A binder for this site on the Holliday junction resolvase RusA, a prophage-encoded endonuclease from Succinivibrio, has to cover a chemically mixed surface. Aromatic and aliphatic side chains lie on exposed strands among acids, bases and amides, so covering the nonpolar groups also means finding partners for polar groups that lose their water. The structures and effects on binding described here come from a structure prediction model and are presumably sensible estimates, but none is a measurement.

Target sequence: MKISFFVPGKPRGKGRPRFFKGHAVTDSKTREYEALVGERAQAAMNDLARCIGLKEADAIIDKPCDVYVVAFFAVPKSYSKVKRECALNQVLKPNKPDADNIAKIVLDGMNGIAFSDDAHVWRVVCEKRYSDTIEGVQVNVYWEEV

Starting minibinder, 74 residues: FLSFEEFLKAYKEYKKTGDTSYAYSFLRKFLGGDLSARALDVYFDALAFQAEQLGDKKILRDIREMYEFFKRLL

The binder initially lays its third helix across the strands, presenting Arg38, Asp41, Val42, Tyr43, Asp45, Ala46 and Phe49, while its N-terminus meets the target near Leu88 and Thr133. Each step makes one or two substitutions in the binder and is judged against the template, meaning the best design so far.

The first step, Phe49Tyr in helix 3, leaves predicted binding about the same, and the template is kept. Phenylalanine rests against target Ser4, Phe5, Phe6 and Gln138, whereas tyrosine retains only Phe6. Binder Asp41 also loses its salt bridge to target Lys2, while binder Gln50 gains contact with target Thr133. Either ring appears acceptable here.

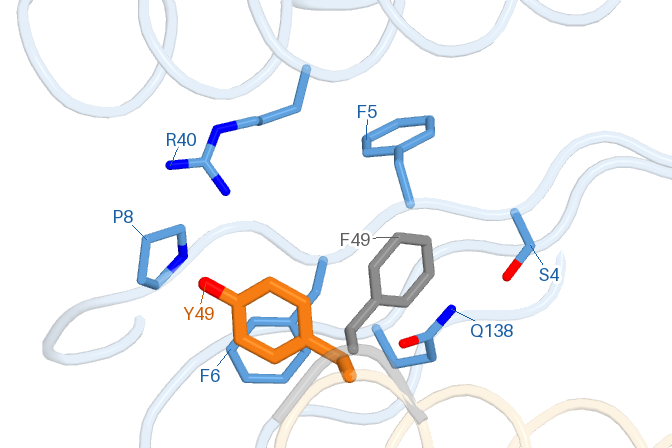
Phe49Tyr, with the old side chain in gray, the new one in orange, and target residues including Ser4, Phe5, Phe6 and Gln138 in blue. Only one of the repeated predictions is pictured each time, with dashes for its possible hydrogen bonds; the text counts only contacts that most of the models share.

Phe1Met and Leu2Ser, in the N-terminal loop, give a far better predicted binder, which becomes the template. Methionine gives up the phenylalanine's packing on target Leu88 and Asn89, and serine, like leucine, only grazes the target. New hydrogen bonds join binder Ser3 to target Asp132 and the binder's Leu31 backbone to target Arg129. The terminus may sit more comfortably, although neither substitution can be credited alone.

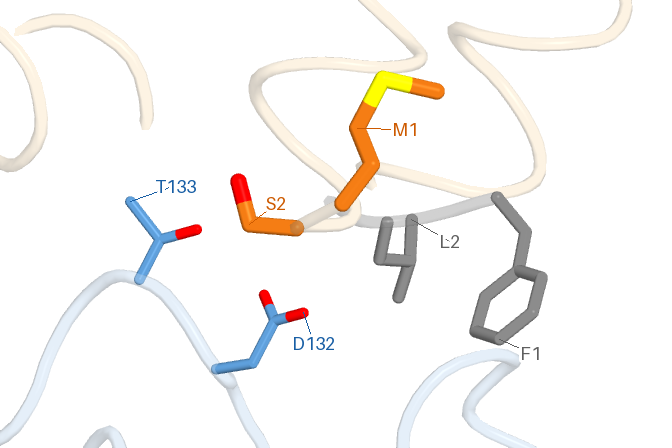
Phe1Met and Leu2Ser near target Asp132 and Thr133, with the old binder laid onto the new pose.

With Gln50Leu in helix 3, the modelled interface deteriorates sharply, and glutamine stays. It lies against target Phe6 and Ile134, whereas leucine leaves both and merely brushes Thr133. Nonpolar neighbours evidently do not guarantee that a nonpolar replacement fits, and the branched leucine may have the wrong shape.

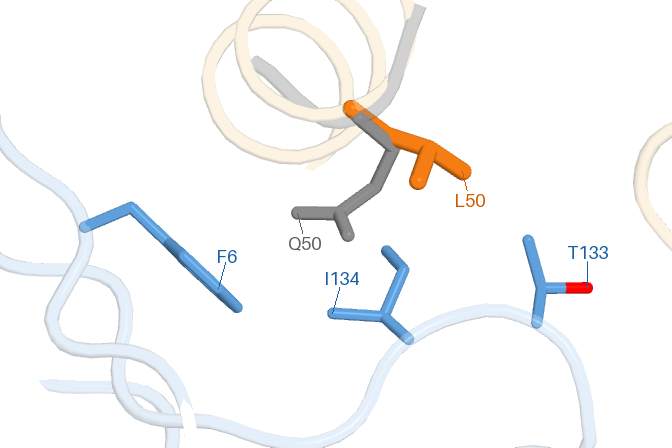
Gln50Leu with target Phe6, Thr133 and Ile134.

Phe4Tyr in helix 1 and Arg38Gln in helix 3 make the design much less likely to bind, by the model, and are dropped. Tyrosine stays on target Thr133 and adds a backbone hydrogen bond. Glutamine keeps the arginine's packing on target Tyr68 and Tyr142, but trades the salt bridge with Asp66 for hydrogen bonds to Asp66 and Arg123. Binder Gln50 also leaves target Phe6, so the cost has several possible sources.

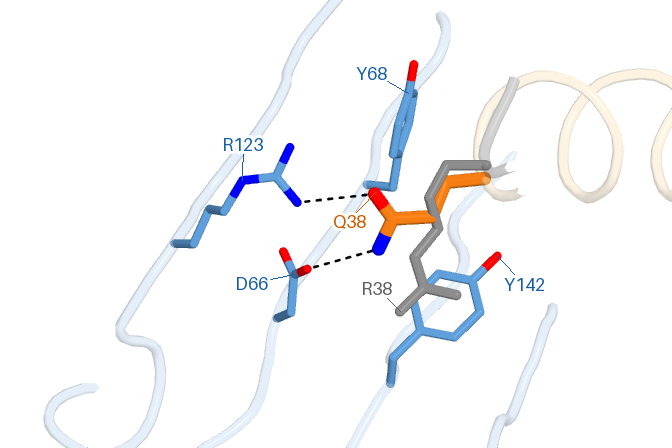
Arg38Gln among target Asp66, Tyr68, Arg123 and Tyr142.

Phe4Gln alone yields a poorer predicted binder and is not adopted. The ring's packing against target Thr133 dwindles to a glancing contact, and binder Leu31 loses its backbone hydrogen bond to target Arg129. In this template the ring may help to seat helix 1.

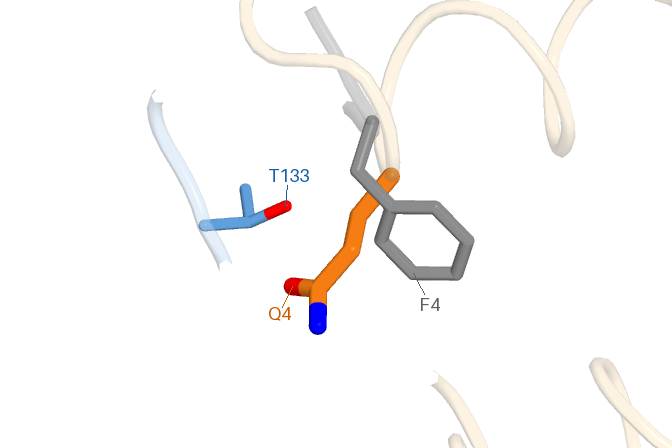
Phe4Gln beside target Thr133.

The next step pairs Asp34Lys, in the loop before helix 3, with Val42Phe in that helix, and gives a far poorer predicted binder. Aspartate sits near the like charge of target Glu127, and valine nestles against target Val70, Gln138 and Asn140. Crowding by the larger ring could outweigh any relief of repulsion, but the variant cannot be placed reliably, so this is conjecture. The template stands.

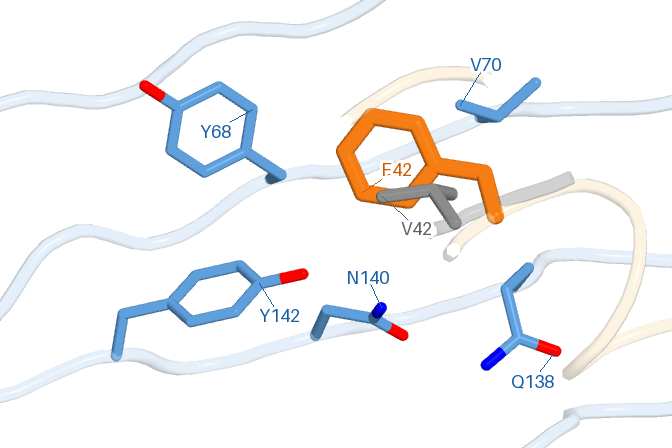
Val42Phe with target Tyr68, Val70, Gln138, Asn140 and Tyr142.

When Gly32Glu, in the loop after helix 2, accompanies Arg38Gln, the modelled interface deteriorates greatly, and neither is kept. Glycine hardly meets the target, while glutamate reaches its Gln90 and forms a salt bridge with its Lys93. Glutamine again replaces the ion pair to target Asp66 with hydrogen bonding. Binder Ser3 and Leu31 lose their hydrogen bonds to the target, showing that a new salt bridge can come with losses elsewhere.

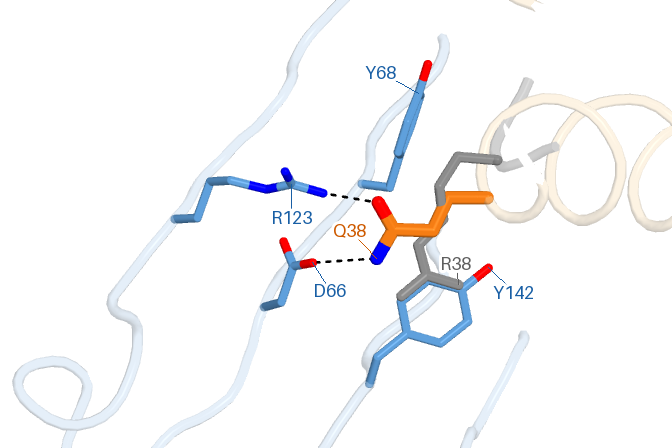
Arg38Gln facing target Asp66, Tyr68, Arg123 and Tyr142.

Arg38Lys with Phe49Leu, both in helix 3, is far less likely to bind, by the model, and is set aside. Lysine preserves the salt bridge to target Asp66 and the tyrosine packing, but lies near the positive target Arg123. Leucine touches only target Phe5, giving up Ser4, Phe6 and Gln138. Loss of the ring is a plausible cause, though the pair does not isolate it.

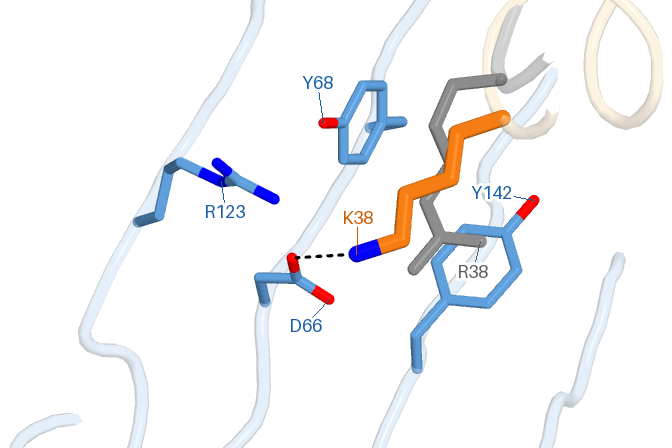
Arg38Lys with target Asp66, Tyr68, Arg123 and Tyr142.

Asp45Gln and Leu47Lys, on the same helix, produce a much poorer predicted binder and are discarded. In the template, aspartate pairs with target Lys2 and hydrogen bonds to Asn140, while leucine covers target Ile134. The variant has no dependable pose to inspect. Removing a matched charge and placing a charge beside a nonpolar residue could each be costly.

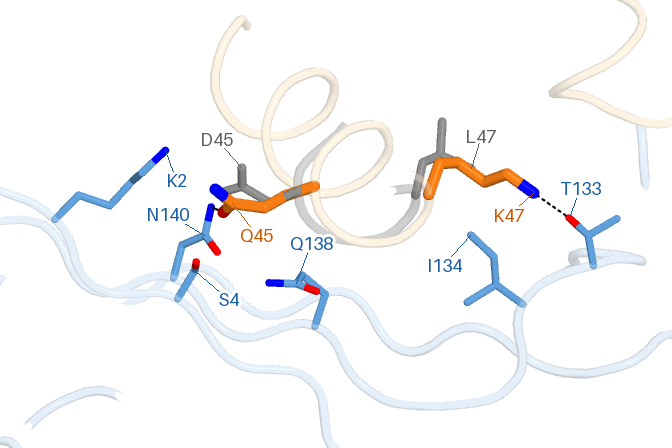
Asp45Gln and Leu47Lys with target residues including Lys2, Ile134 and Asn140.

With Tyr43His in helix 3, the modelled interface improves, and the variant becomes the template. Tyrosine leans on target Phe72, whereas histidine lies against Val70 and Arg129 and hydrogen bonds to Glu127 and Arg129. The compact imidazole, able both to donate and to accept, seems suited to this pair of opposite charges. The gain comes even though binder Ser3 and Phe4 release target Asp132 and Thr133.

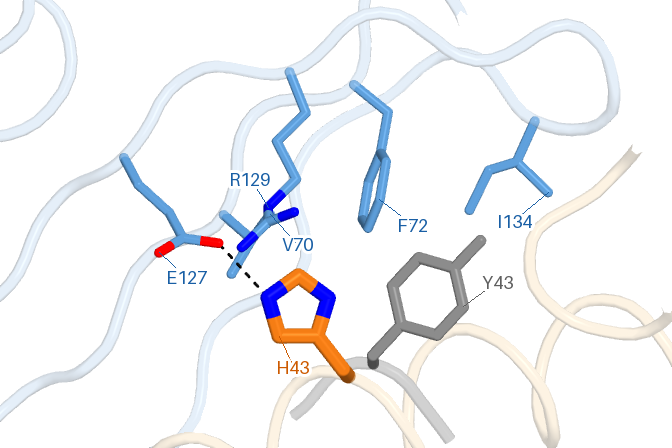
Tyr43His among target Val70, Phe72, Glu127 and Arg129.

Glu6Ser in helix 1 and Ser36Met in the loop before helix 3 leave the design much less likely to bind, by the model, so the template is unchanged. Glutamate has no steady partner on the target, and the original serine only skims target Tyr68. The variant finds no reliable placement, which these sparse contacts do not explain.

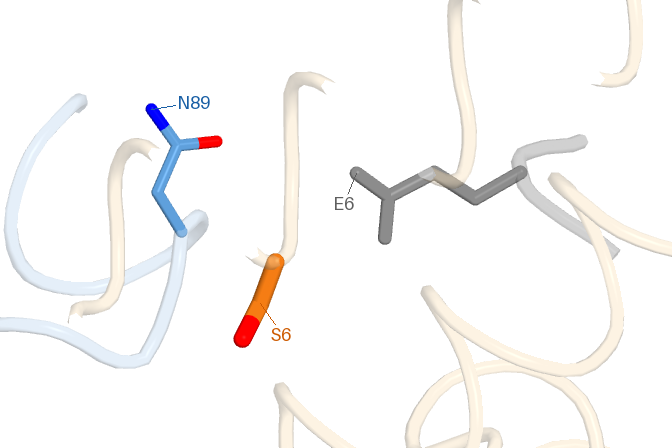
Glu6Ser near target Asn89, with the variant laid onto the earlier design's pose.

Val42Ile and Asp45Ser, a turn apart in helix 3, give a poorer predicted binder and are not retained. Isoleucine keeps the valine's contacts and adds target Val69. Serine touches target Gln138 but forfeits the aspartate's salt bridge to Lys2 and hydrogen bonds to Ser4 and Asn140. That polar network may be worth more than the added packing, although isoleucine could also contribute to the decline.

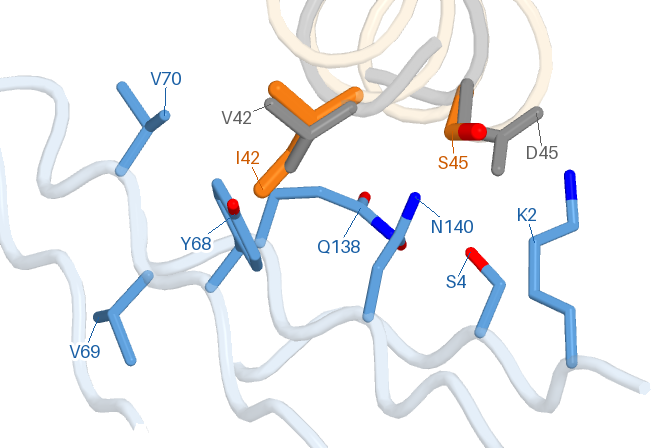
Val42Ile and Asp45Ser with target residues including Lys2, Ser4, Val69, Gln138 and Asn140.

After Asp62Glu in helix 4, the modelled interface deteriorates, and aspartate is kept. Neither acid makes steady contact with the target. Binder His43 gains target Phe72 and binder Gln50 loses target Thr133, but these remote shifts offer no clear explanation.

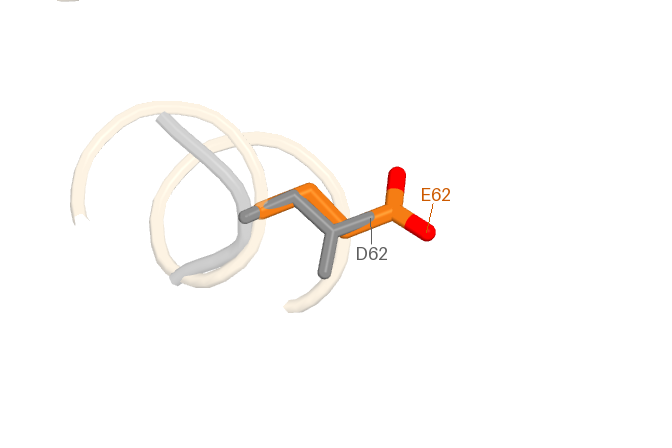
Asp62Glu, with no target residue close enough to be drawn.

Arg38Pro is about as likely to bind as the template, by the model, and does not replace it. Proline still rests on target Tyr68 and Tyr142, but the salt bridge to Asp66 disappears, along with the like-charge approach to Arg123. Binder Asp41 also loses its pairing with target Lys2. Attraction and repulsion at position 38 may roughly cancel, and proline is often tolerated near the start of a helix.

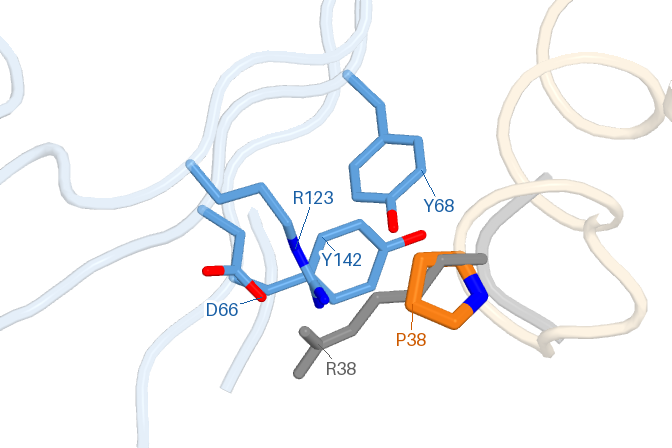
Arg38Pro with target Asp66, Tyr68, Arg123 and Tyr142.

Glu6Gln in helix 1 gives a better predicted binder and is carried forward. Where glutamate has no steady contact, glutamine hydrogen bonds to the backbone of target Leu88. The likely reason is that an amide can donate to a backbone carbonyl, which a carboxylate of similar size cannot.

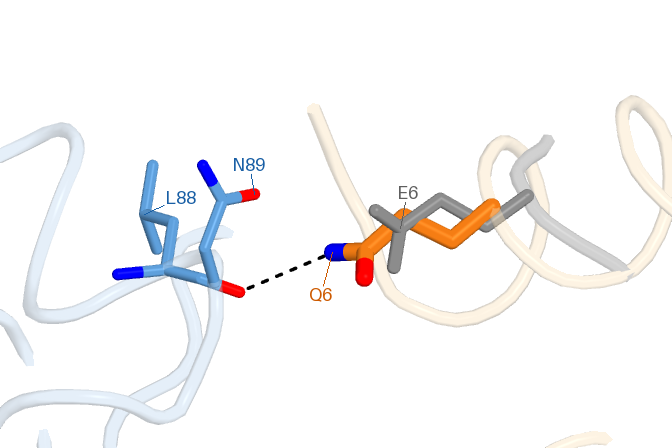
Glu6Gln beside target Leu88 and Asn89.

With Ser2Met at the N-terminus and Phe49Glu in helix 3, the modelled interface deteriorates severely, and both are rejected. Methionine exchanges the serine's faint contacts for packing and a backbone hydrogen bond with target Asn89, while binder Gln6 loses its bond to target Leu88. Of the ring's target partners, glutamate keeps only Phe6. Either a disturbed terminus or a charge on the aromatic patch could be responsible.

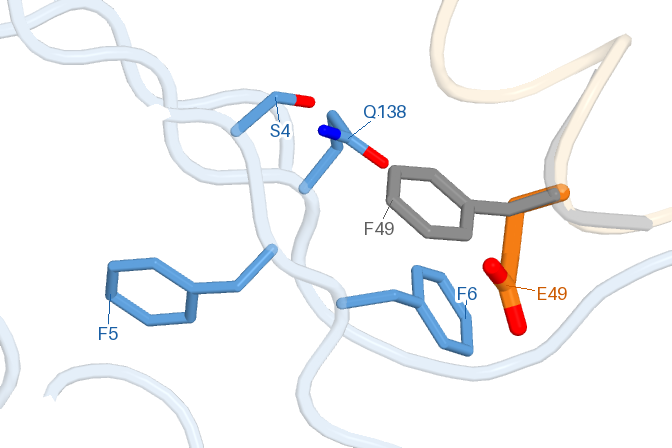
Phe49Glu with target Ser4, Phe5, Phe6 and Gln138.

Phe30Tyr in helix 2 and Phe49Tyr in helix 3 make the design more likely to bind, by the model, and both enter the template. Binder Tyr30 keeps the packing on target Gln90 and Arg129 and the backbone hydrogen bond to Arg129, while binder Tyr49 again narrows its contacts to target Phe6. These contacts do not account for the gain. Phe49Tyr alone is neutral, but on a different template, so the credit stays with the pair.

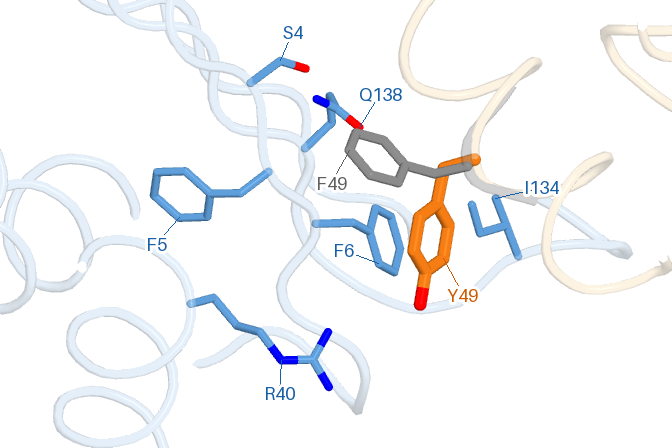
Phe49Tyr with target residues including Phe6, Arg40, Ile134 and Gln138.

Arg38Asn with Val42Arg, in helix 3, is a far poorer predicted binder and is not taken up. Asparagine keeps target Tyr142 but loses Asp66 and Tyr68. The new arginine forms a salt bridge with target Glu127 while abandoning the valine's contacts with Gln138 and Asn140. The pose shifts, and binder Tyr30, His43 and Gln50 all lose interactions, suggesting that a long side chain at position 42 may displace the helix.

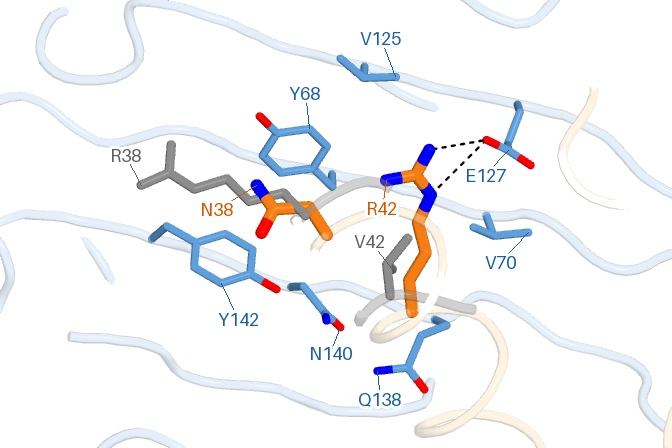
Val42Arg and Arg38Asn with target residues including Tyr68, Val70, Glu127 and Tyr142.

Gln50His makes the design less likely to bind, by the model, and the template stands. Histidine still lies against target Thr133 and Ile134 but lacks the glutamine's hydrogen bond to Thr133, and a new bond from binder Tyr49 to target Arg40 does not make up the difference. As with leucine, the replacement probably cannot match the reach and flexibility of the amide side chain.

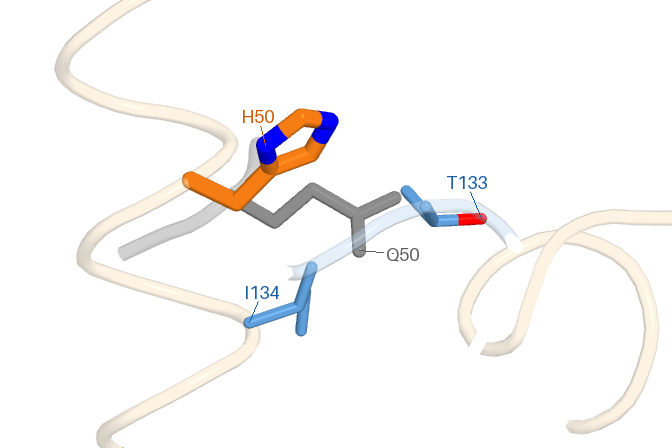
Gln50His beside target Thr133 and Ile134.

The best design overall carries Phe1Met, Leu2Ser, Glu6Gln, Phe30Tyr, Tyr43His and Phe49Tyr. It is a far better predicted binder than the starting design, and its interface is modelled with confidence.

Final sequence: MSSFEQFLKAYKEYKKTGDTSYAYSFLRKYLGGDLSARALDVHFDALAYQAEQLGDKKILRDIREMYEFFKRLL

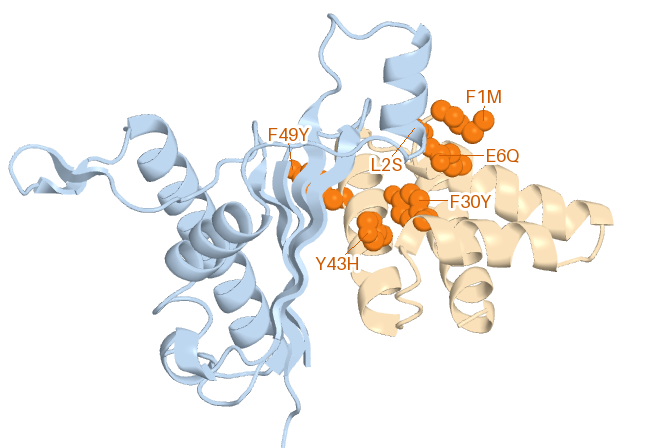
The whole final complex, with the target in pale blue, the binder in pale orange and the side chains that differ from the start as orange spheres.

The predictions favor an interface carried by helix 3, with small nonpolar residues at its centre: binder Val42 against target Tyr68 and Val70, and binder Ala46 against target Phe72. Around them they favor closely matched polar groups, namely acids at binder positions 41 and 45 for target Lys2, histidine at 43 for target Glu127 and Arg129, and glutamine at 50 for target Thr133 and Ile134. Binder position 49 appears to suit an aromatic ring against target Phe6. Position 38 packs against the target's Tyr68 and Tyr142, but its salt bridge seems dispensable, since proline does about as well as arginine.

At the edge of the site, the predictions favor methionine and serine together at the binder's N-terminus, an amide at position 6 for the backbone of target Leu88, and an aromatic residue at 30 against target Gln90 and Arg129. They disfavor leucine or histidine at binder position 50, glutamine at 4 and, for no evident reason, glutamate at 62. On the weaker evidence of paired substitutions, they also disfavor bulky residues at 42, loss of the acid at 45 and nonaromatic residues at 49, as well as new salt bridges that come at the expense of existing contacts.